Designing a minibinder against a DUF7513 domain-containing protein

This site on a DUF7513 domain-containing protein poses a mixed chemical problem. Several phenylalanines offer greasy surface to bury, but charged side chains lie among them, and a nearby strand offers backbone groups that need precisely placed hydrogen-bond partners. All structures and outcomes here are computed rather than measured.

Target sequence: MSRFDKFFAGFSFRESTPDYEPGDVIEVMVTGTEGGDAVARIGDSMLRIEDAPADAVNTRVLVVVETWDEAGHRGTGTYRETVGKSAF

Starting binder, 92 residues: HIKYMYLTKKQIEELMEKLIDKHVELLKKGDYEEMEKLALESLKEAQQLMLGESPEELEKDPKYKEGSPEFKARLKAFIDFLKEEAKKKAKQ

This is the structural model for those sequences.
Amino acid sequence: MSRFDKFFAGFSFRESTPDYEPGDVIEVMVTGTEGGDAVARIGDSMLRIEDAPADAVNTRVLVVVETWDEAGHRGTGTYRETVGKSAF
Amino acid sequence: HIKYMYLTKKQIEELMEKLIDKHVELLKKGDYEEMEKLALESLKEAQQLMLGESPEELEKDPKYKEGSPEFKARLKAFIDFLKEEAKKKAKQ
């Protein structure tokens, strides 16, 4: 039992593995970098984002999916634009 | 059509720990107005991340709409929780 559970009462967390297709436009929060590319987490999966600004960590961005490997829990996409900063 | 990311419960809990750390720093400064502002903005974002929904869709839902009775009650509880956790952590 988490000390945060009282705030999550009544919420249903999405638990499915993401299954995107090339060309999908998704809004994500950039959480870090890997090999010089921005990365974001989506559920149990990881998105590697090409061409994101150098200061993208802790921002929400729009990404166009290039590849998605549902079984491998990973995908790639290309940065389109910054939506704003994350409150976190 | 834009799709929206979502996070697992564990990932949301990790963000909540960061939020508590931010509240510790604000509490040390006595910036209570900023603490409440941060709580509001982070609760709105957490709702998006838990549900994988747009701000526009959440604004249509009285369960999640900013300013609704349910949202106001959730926000009050959230503000109180963050203050209390920040006070506890500041004493460690």
């Amino acid at each position: 039992m988490s000390r945060f559970d009282k705030f999550f009462a009544g919420f249903s967390f999405r638990e499915s593995t993401p299954d995107y297709e090339p060309g999908d436009v998704i809004e994500v929060m950039v959480t870090g970098t890997e090999g010089g590319d921005a990365v974001a987490r989506i559920g149990d999966s990881m998105l590697r984002i090409e061409d994101a600004p150098a200061d993208a960590v802790n921002t929400r961005v729009l990404v166009v999916v290039e590849t998605w490997d549902e079984a491998g829990h990973r995908g790639t996409g290309t940065y389109r634009e910054t939506v704003g900063k994350s409150a976190f | 059509h834009i799709k929206y990311m979502y996070l697992t419960k564990k990932q949301i809990e990790e963000l909540m720990e960061k939020l508590i750390d931010k509240h510790v720093e604000l509490l040390k400064k006595g910036d209570y107005e900023e603490m409440e502002k941060l709580a509001l903005e982070s609760l709105k974002e957490a709702q998006q991340l838990m549900l994988g929904e747009s701000p526009e869709e959440l604004e249509k839902d009285p369960k999640y709409k900013e300013g609704s009775p349910e949202f106001k009650a959730r926000l009050k509880a959230f503000i109180d929780f963050l203050k209390e956790e920040a006070k506890k952590k500041a004493k460690q």

Each design is made from the running best and compared with it. Mutations are always in the binder, and target residues are labelled as such.

1. Lys18Arg changes a helix 1 lysine that only grazes target Asn58 and Phe88. The mutation is predicted to be tolerated, and the starting design remains the running best. Arginine hydrogen-bonds to target Asn58 and the backbone of target Phe88, but these bonds may do little more than replace bonds to water.

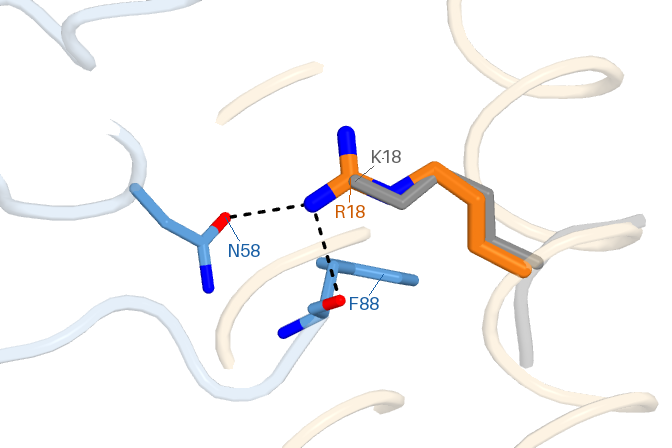
Lys18Arg beside target Asn58 and Phe88, with the old side chain gray, the new one orange and target residues blue. Only one of the repeated predictions is pictured each time, with dashes for its possible hydrogen bonds; only those that persist from model to model count as bonds in the text.

2. Leu19Lys replaces a helix 1 leucine resting against target Phe88. Predicted affinity falls sharply, so leucine stays. The lysine finds no lasting partner on the target, and contacts shift around binder Tyr6 and Leu7. The likely cost is exchanging nonpolar cover for the ring for a charge that prefers solvent.

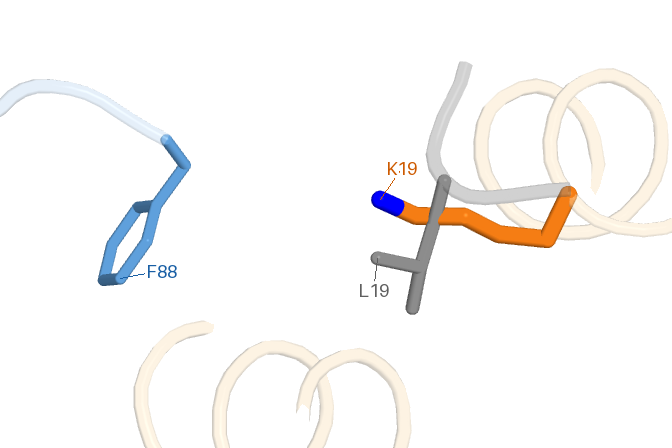
Leu19Lys with target Phe88.

3. Glu45His alters a helix 2 glutamate that forms a salt bridge with target Arg60, hydrogen-bonds to target Ser86 and the Ala87 backbone, and touches target Phe88. This design is predicted to bind more weakly and is dropped. Histidine lies against target Arg60, Ala87 and Phe88 without those polar bonds, suggesting that filling the space is not enough.

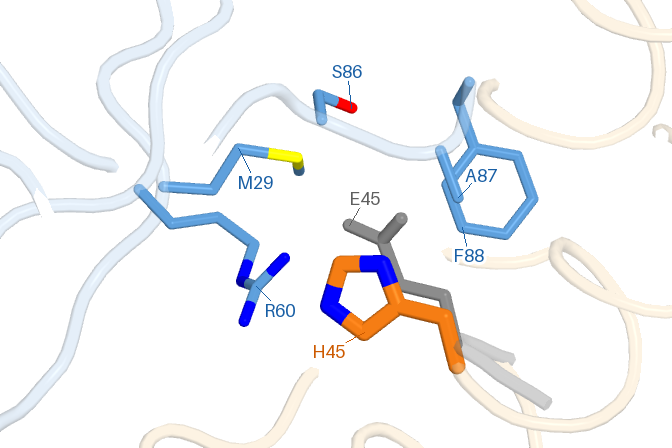
Glu45His among target Met29, Arg60, Ser86, Ala87 and Phe88.

4. Met5Leu sits in the binder's N-terminal loop, where methionine pairs its backbone with target Glu27 and contacts target Val28, Met29 and Ile42. The result is a large predicted loss, and methionine stays. No reliable binding arrangement emerges, so contacts cannot explain it. One possibility is that a branched side chain fits poorly beside the target strand.

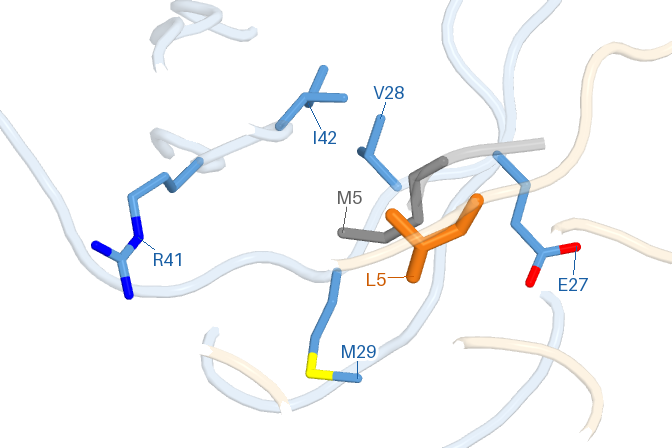
Met5Leu with target Glu27, Val28, Met29, Arg41 and Ile42.

5. Met5Val and Met50Phe change that same loop methionine and one in helix 2 that touches target Phe8, Phe11 and Phe13. Together they are predicted to be very damaging, and neither is kept. Phe50 meets the same rings, while Val5 contacts target Tyr20, Ile26, Val28 and Ile42 but loses the backbone bond to target Glu27. Disturbed strand pairing or crowding among the rings could be responsible.

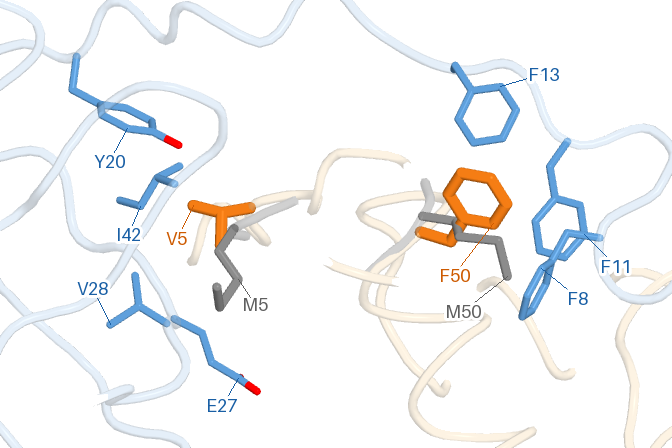
Met5Val and Met50Phe with target Phe8, Phe11, Phe13, Tyr20, Glu27, Val28 and Ile42.

6. Ile12Met replaces a helix 1 isoleucine lying against target Phe8 and Phe13. Predicted affinity increases, making this the running best. Methionine keeps both partners, although binder Leu7 loosens from target Arg41. The contacts show no obvious cause, but a flexible, unbranched chain may settle better between the rings, and methionine generally suits a helix better than isoleucine does.

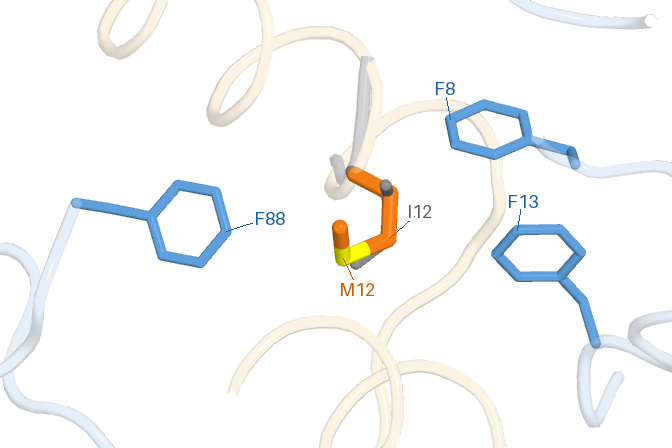
Ile12Met with target Phe8, Phe13 and Phe88.

7. Phe78Leu exchanges a helix 4 ring that contacts target Phe7. Predicted affinity is essentially unchanged, and the mutation is not carried forward. Leucine still reaches target Phe7, so this contact apparently does not depend on having an aromatic partner.

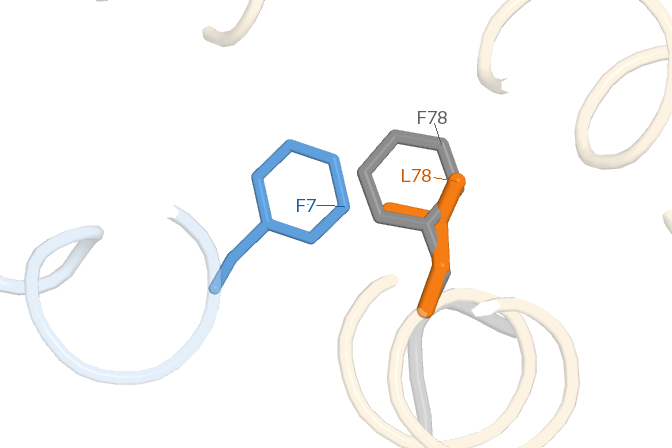
Phe78Leu beside target Phe7.

8. Leu7Trp enlarges an N-terminal loop residue that now only brushes target Phe13, Arg41 and Gly43. The design is predicted to bind much more weakly and is set aside. Tryptophan reaches target Met29 and Thr31 and hydrogen-bonds to the target Arg41 backbone, but binder Gln11 loses its bond to target Gly43. The bulky ring may win its own contacts by displacing its neighbours.

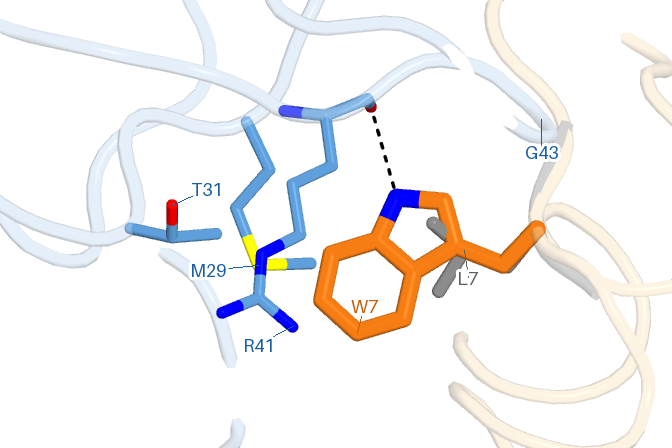
Leu7Trp with target Met29, Thr31, Arg41 and Gly43.

9. Ile20Val shortens a helix 1 side chain touching target Phe4. The prediction hardly moves, and the running best keeps isoleucine. Valine holds the same contact, which suggests that the extra carbon contributes little here.

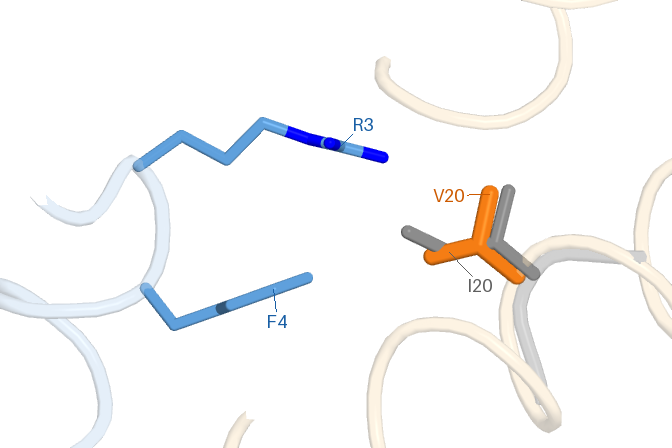
Ile20Val near target Arg3 and Phe4.

10. Leu15Phe puts a ring in place of a helix 1 leucine that meets target Phe88. A large predicted loss follows, so leucine is retained. Phenylalanine touches target Met29 and Phe88, while binder Leu49 gains contact with that ring and binder Leu38 leaves target Ala87. The added bulk probably shifts how the target's C-terminal tail sits between the helices.

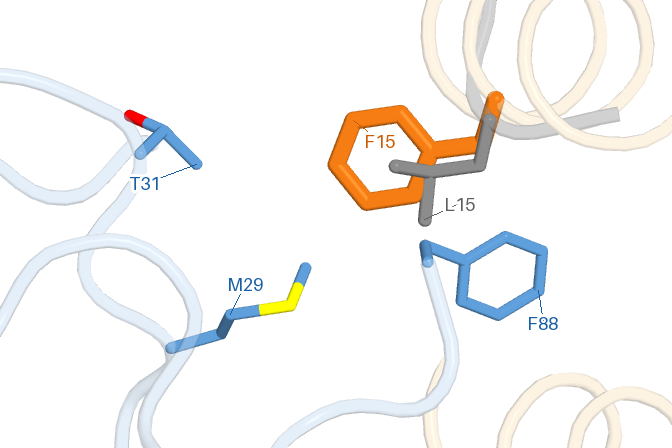
Leu15Phe with target Met29, Thr31 and Phe88.

11. Glu17Lys and Ile20Asp change helix 1 residues that both touch target Phe4, with the glutamate also forming a salt bridge to target Arg3. Predicted affinity decreases, and the pair is discarded. Asp20 takes over the salt bridge but leaves the ring, which Lys17 still touches. Lost nonpolar cover or a positive charge near the target arginine could explain this, and the two effects are not separated.

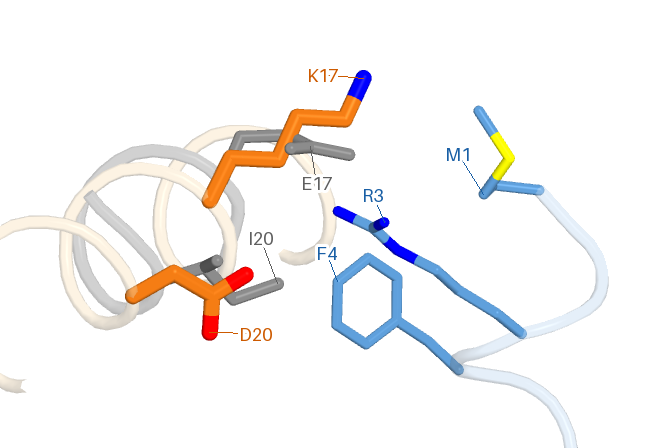
Glu17Lys and Ile20Asp with target Met1, Arg3 and Phe4.

12. Phe81Leu replaces a helix 4 ring in contact with target Phe4. The mutation is predicted to be advantageous and joins Met12 in the running best. Leucine only skims target Arg3, Phe4 and Phe7. Elsewhere, the binder's Gly52 backbone bonds to target Arg14, binder Arg74 meets target Phe7, and binder Glu85 settles against target Arg3, so any benefit may be indirect.

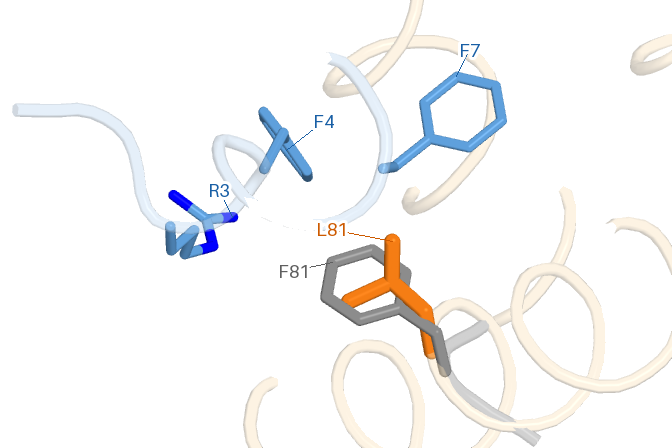
Phe81Leu with target Arg3, Phe4 and Phe7.

13. Ile2Lys and Met50Phe alter a loop residue touching target Leu62 and the helix 2 methionine now nestled among target Phe7, Phe8, Phe11 and Phe13. Predicted affinity falls steeply, and neither is adopted. Lys2 still meets target Leu62, but Phe50 lacks the target Phe7 contact and binder Met12 loses target Phe13. Both designs containing Phe50 fare badly, hinting at crowding, though neither isolates that mutation.

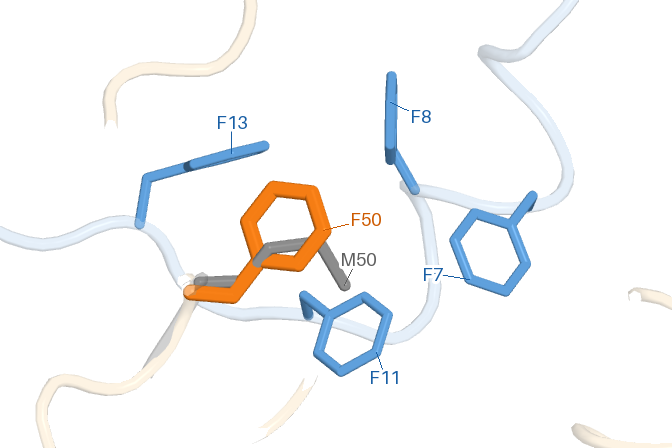
Met50Phe among target Phe7, Phe8, Phe11 and Phe13.

14. Ala46Ser adds a hydroxyl to a helix 2 residue at the fringe of target Phe7 and Phe88. It is predicted to be tolerated, leaving the running best as it is. Ser46 and binder Met16 now touch target Phe7, while binder Arg74 lets go of it. With no hydrogen bond from serine to the target, these small shifts plausibly cancel.

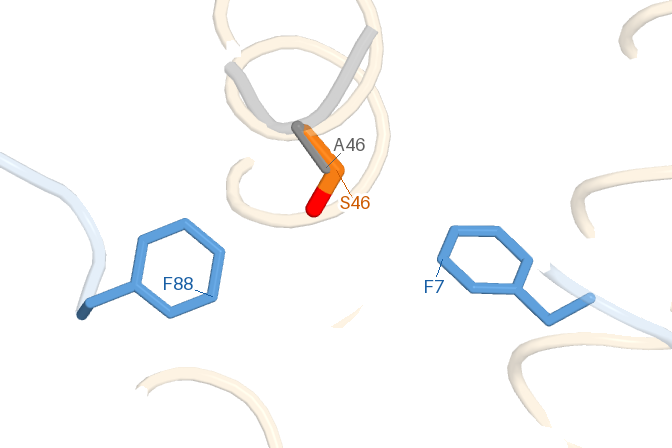
Ala46Ser with target Phe7 and Phe88.

15. Lys9Arg swaps a helix 1 lysine that forms a salt bridge with target Asp5 and lies along target Phe8 and Phe13. Predicted binding stays about level, and lysine remains. Arginine reproduces these interactions, presumably because both residues offer a positive tip on a nonpolar stem.

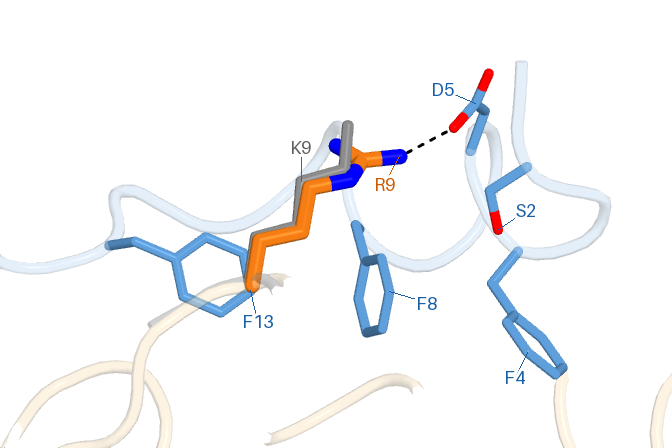
Lys9Arg with target Ser2, Phe4, Asp5, Phe8 and Phe13.

16. Met5Gly and Glu45Gln remove the loop side chain that contacts target Val28, Met29 and Ile42, and neutralize the helix 2 partner of target Arg60. The design is predicted to bind more tightly and becomes the running best. Gly5 keeps the backbone bond to target Glu27. Gln45 gives up the salt bridge but still touches target Arg60, and it hydrogen-bonds to the backbones of target Lys85 and Ala87. Glycine may ease strand pairing, and an amide can donate hydrogen bonds where a carboxylate cannot, but neither mutation can be credited alone.

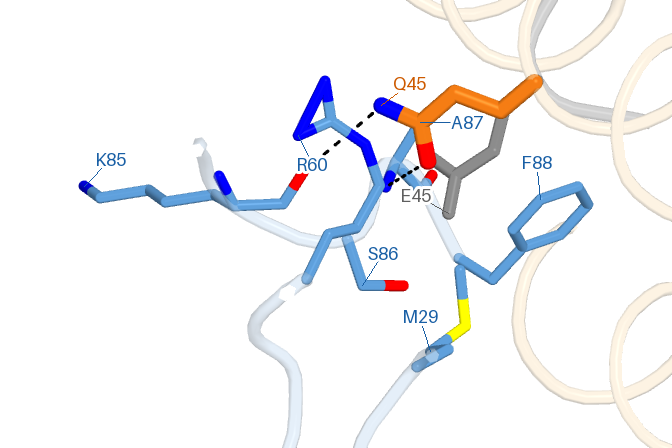
Glu45Gln with target Met29, Arg60, Lys85, Ser86, Ala87 and Phe88.

17. Leu81Phe returns the original ring to helix 4, where leucine makes only glancing contact with target Arg3, Phe4 and Phe7. There is no clear change in predicted affinity, so leucine stays. Phenylalanine again rests on target Phe4. Taken with design 12, this suggests that the preference for leucine depends on the rest of the interface.

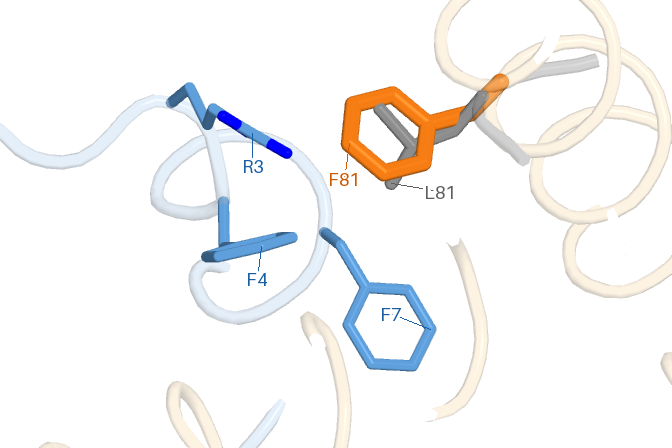
Leu81Phe with target Arg3, Phe4 and Phe7.

18. Tyr4Leu replaces an N-terminal loop tyrosine lying against target Glu27. The mutation is predicted to be strongly damaging and is not kept. Leucine preserves that contact, but in binder helix 2, Gln48 loses its hydrogen bond to target Glu27, Gln45 leaves target Ser86 and Leu49 leaves target Met29. The tyrosine may help position the loop and helix together.

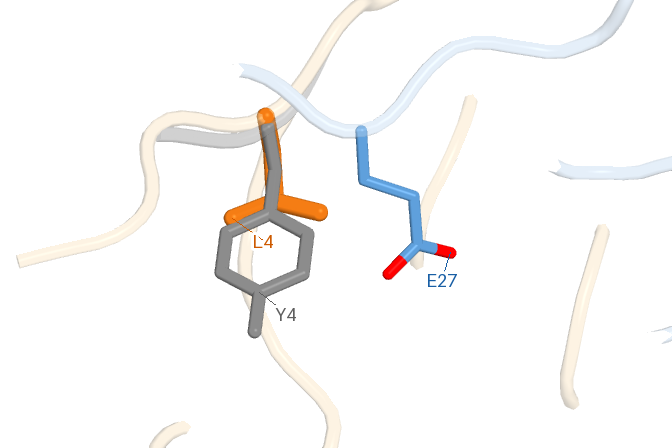
Tyr4Leu beside target Glu27.

The overall best is design 16, which carries Met5Gly, Ile12Met, Glu45Gln and Phe81Leu. It is predicted to bind much more tightly than the start, and its interface is modelled with confidence.

Final sequence: HIKYGYLTKKQMEELMEKLIDKHVELLKKGDYEEMEKLALESLKQAQQLMLGESPEELEKDPKYKEGSPEFKARLKAFIDLLKEEAKKKAKQ

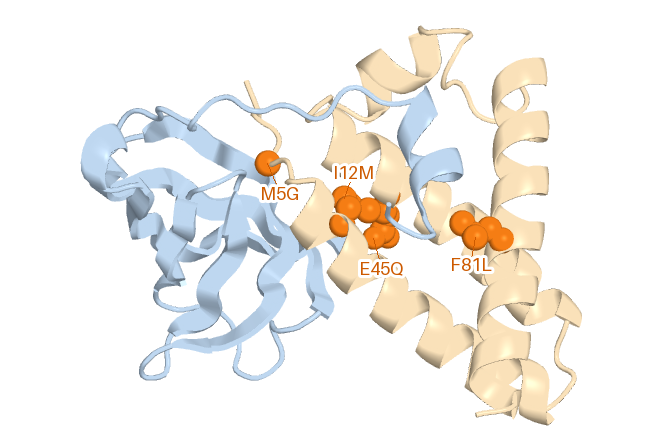
The whole final complex, with the target pale blue, the binder pale orange and side chains that differ from the start as orange spheres.

So what does this target want? Along its strand, the predictions favor backbone pairing from binder positions 3 and 5 to target Val25 and Glu27, with tyrosine at position 4. Glycine serves at position 5, at least alongside Gln45. Around the target's N-terminal phenylalanines, they favor flexible nonpolar chains, with methionine at binder positions 12 and 50. At the target's C-terminal tail, they favor binder Leu15 and Leu19 against target Phe88, and a side chain at position 45 that hydrogen-bonds to the tail's backbone.

The favored design also matches charges, with a positive residue at binder position 9 facing target Asp5 and glutamates at 17 and 85 facing target Arg3. Conservative changes at binder positions 9, 18, 20, 46 and 78 are predicted to matter little. The predictions argue against large rings at 7 and 15, lysine at 19, histidine at 45 and leucine at 4 or 5. Valine at 5, phenylalanine at 50 and the charge changes at 2, 17 and 20 are also suspect, though only from paired mutations.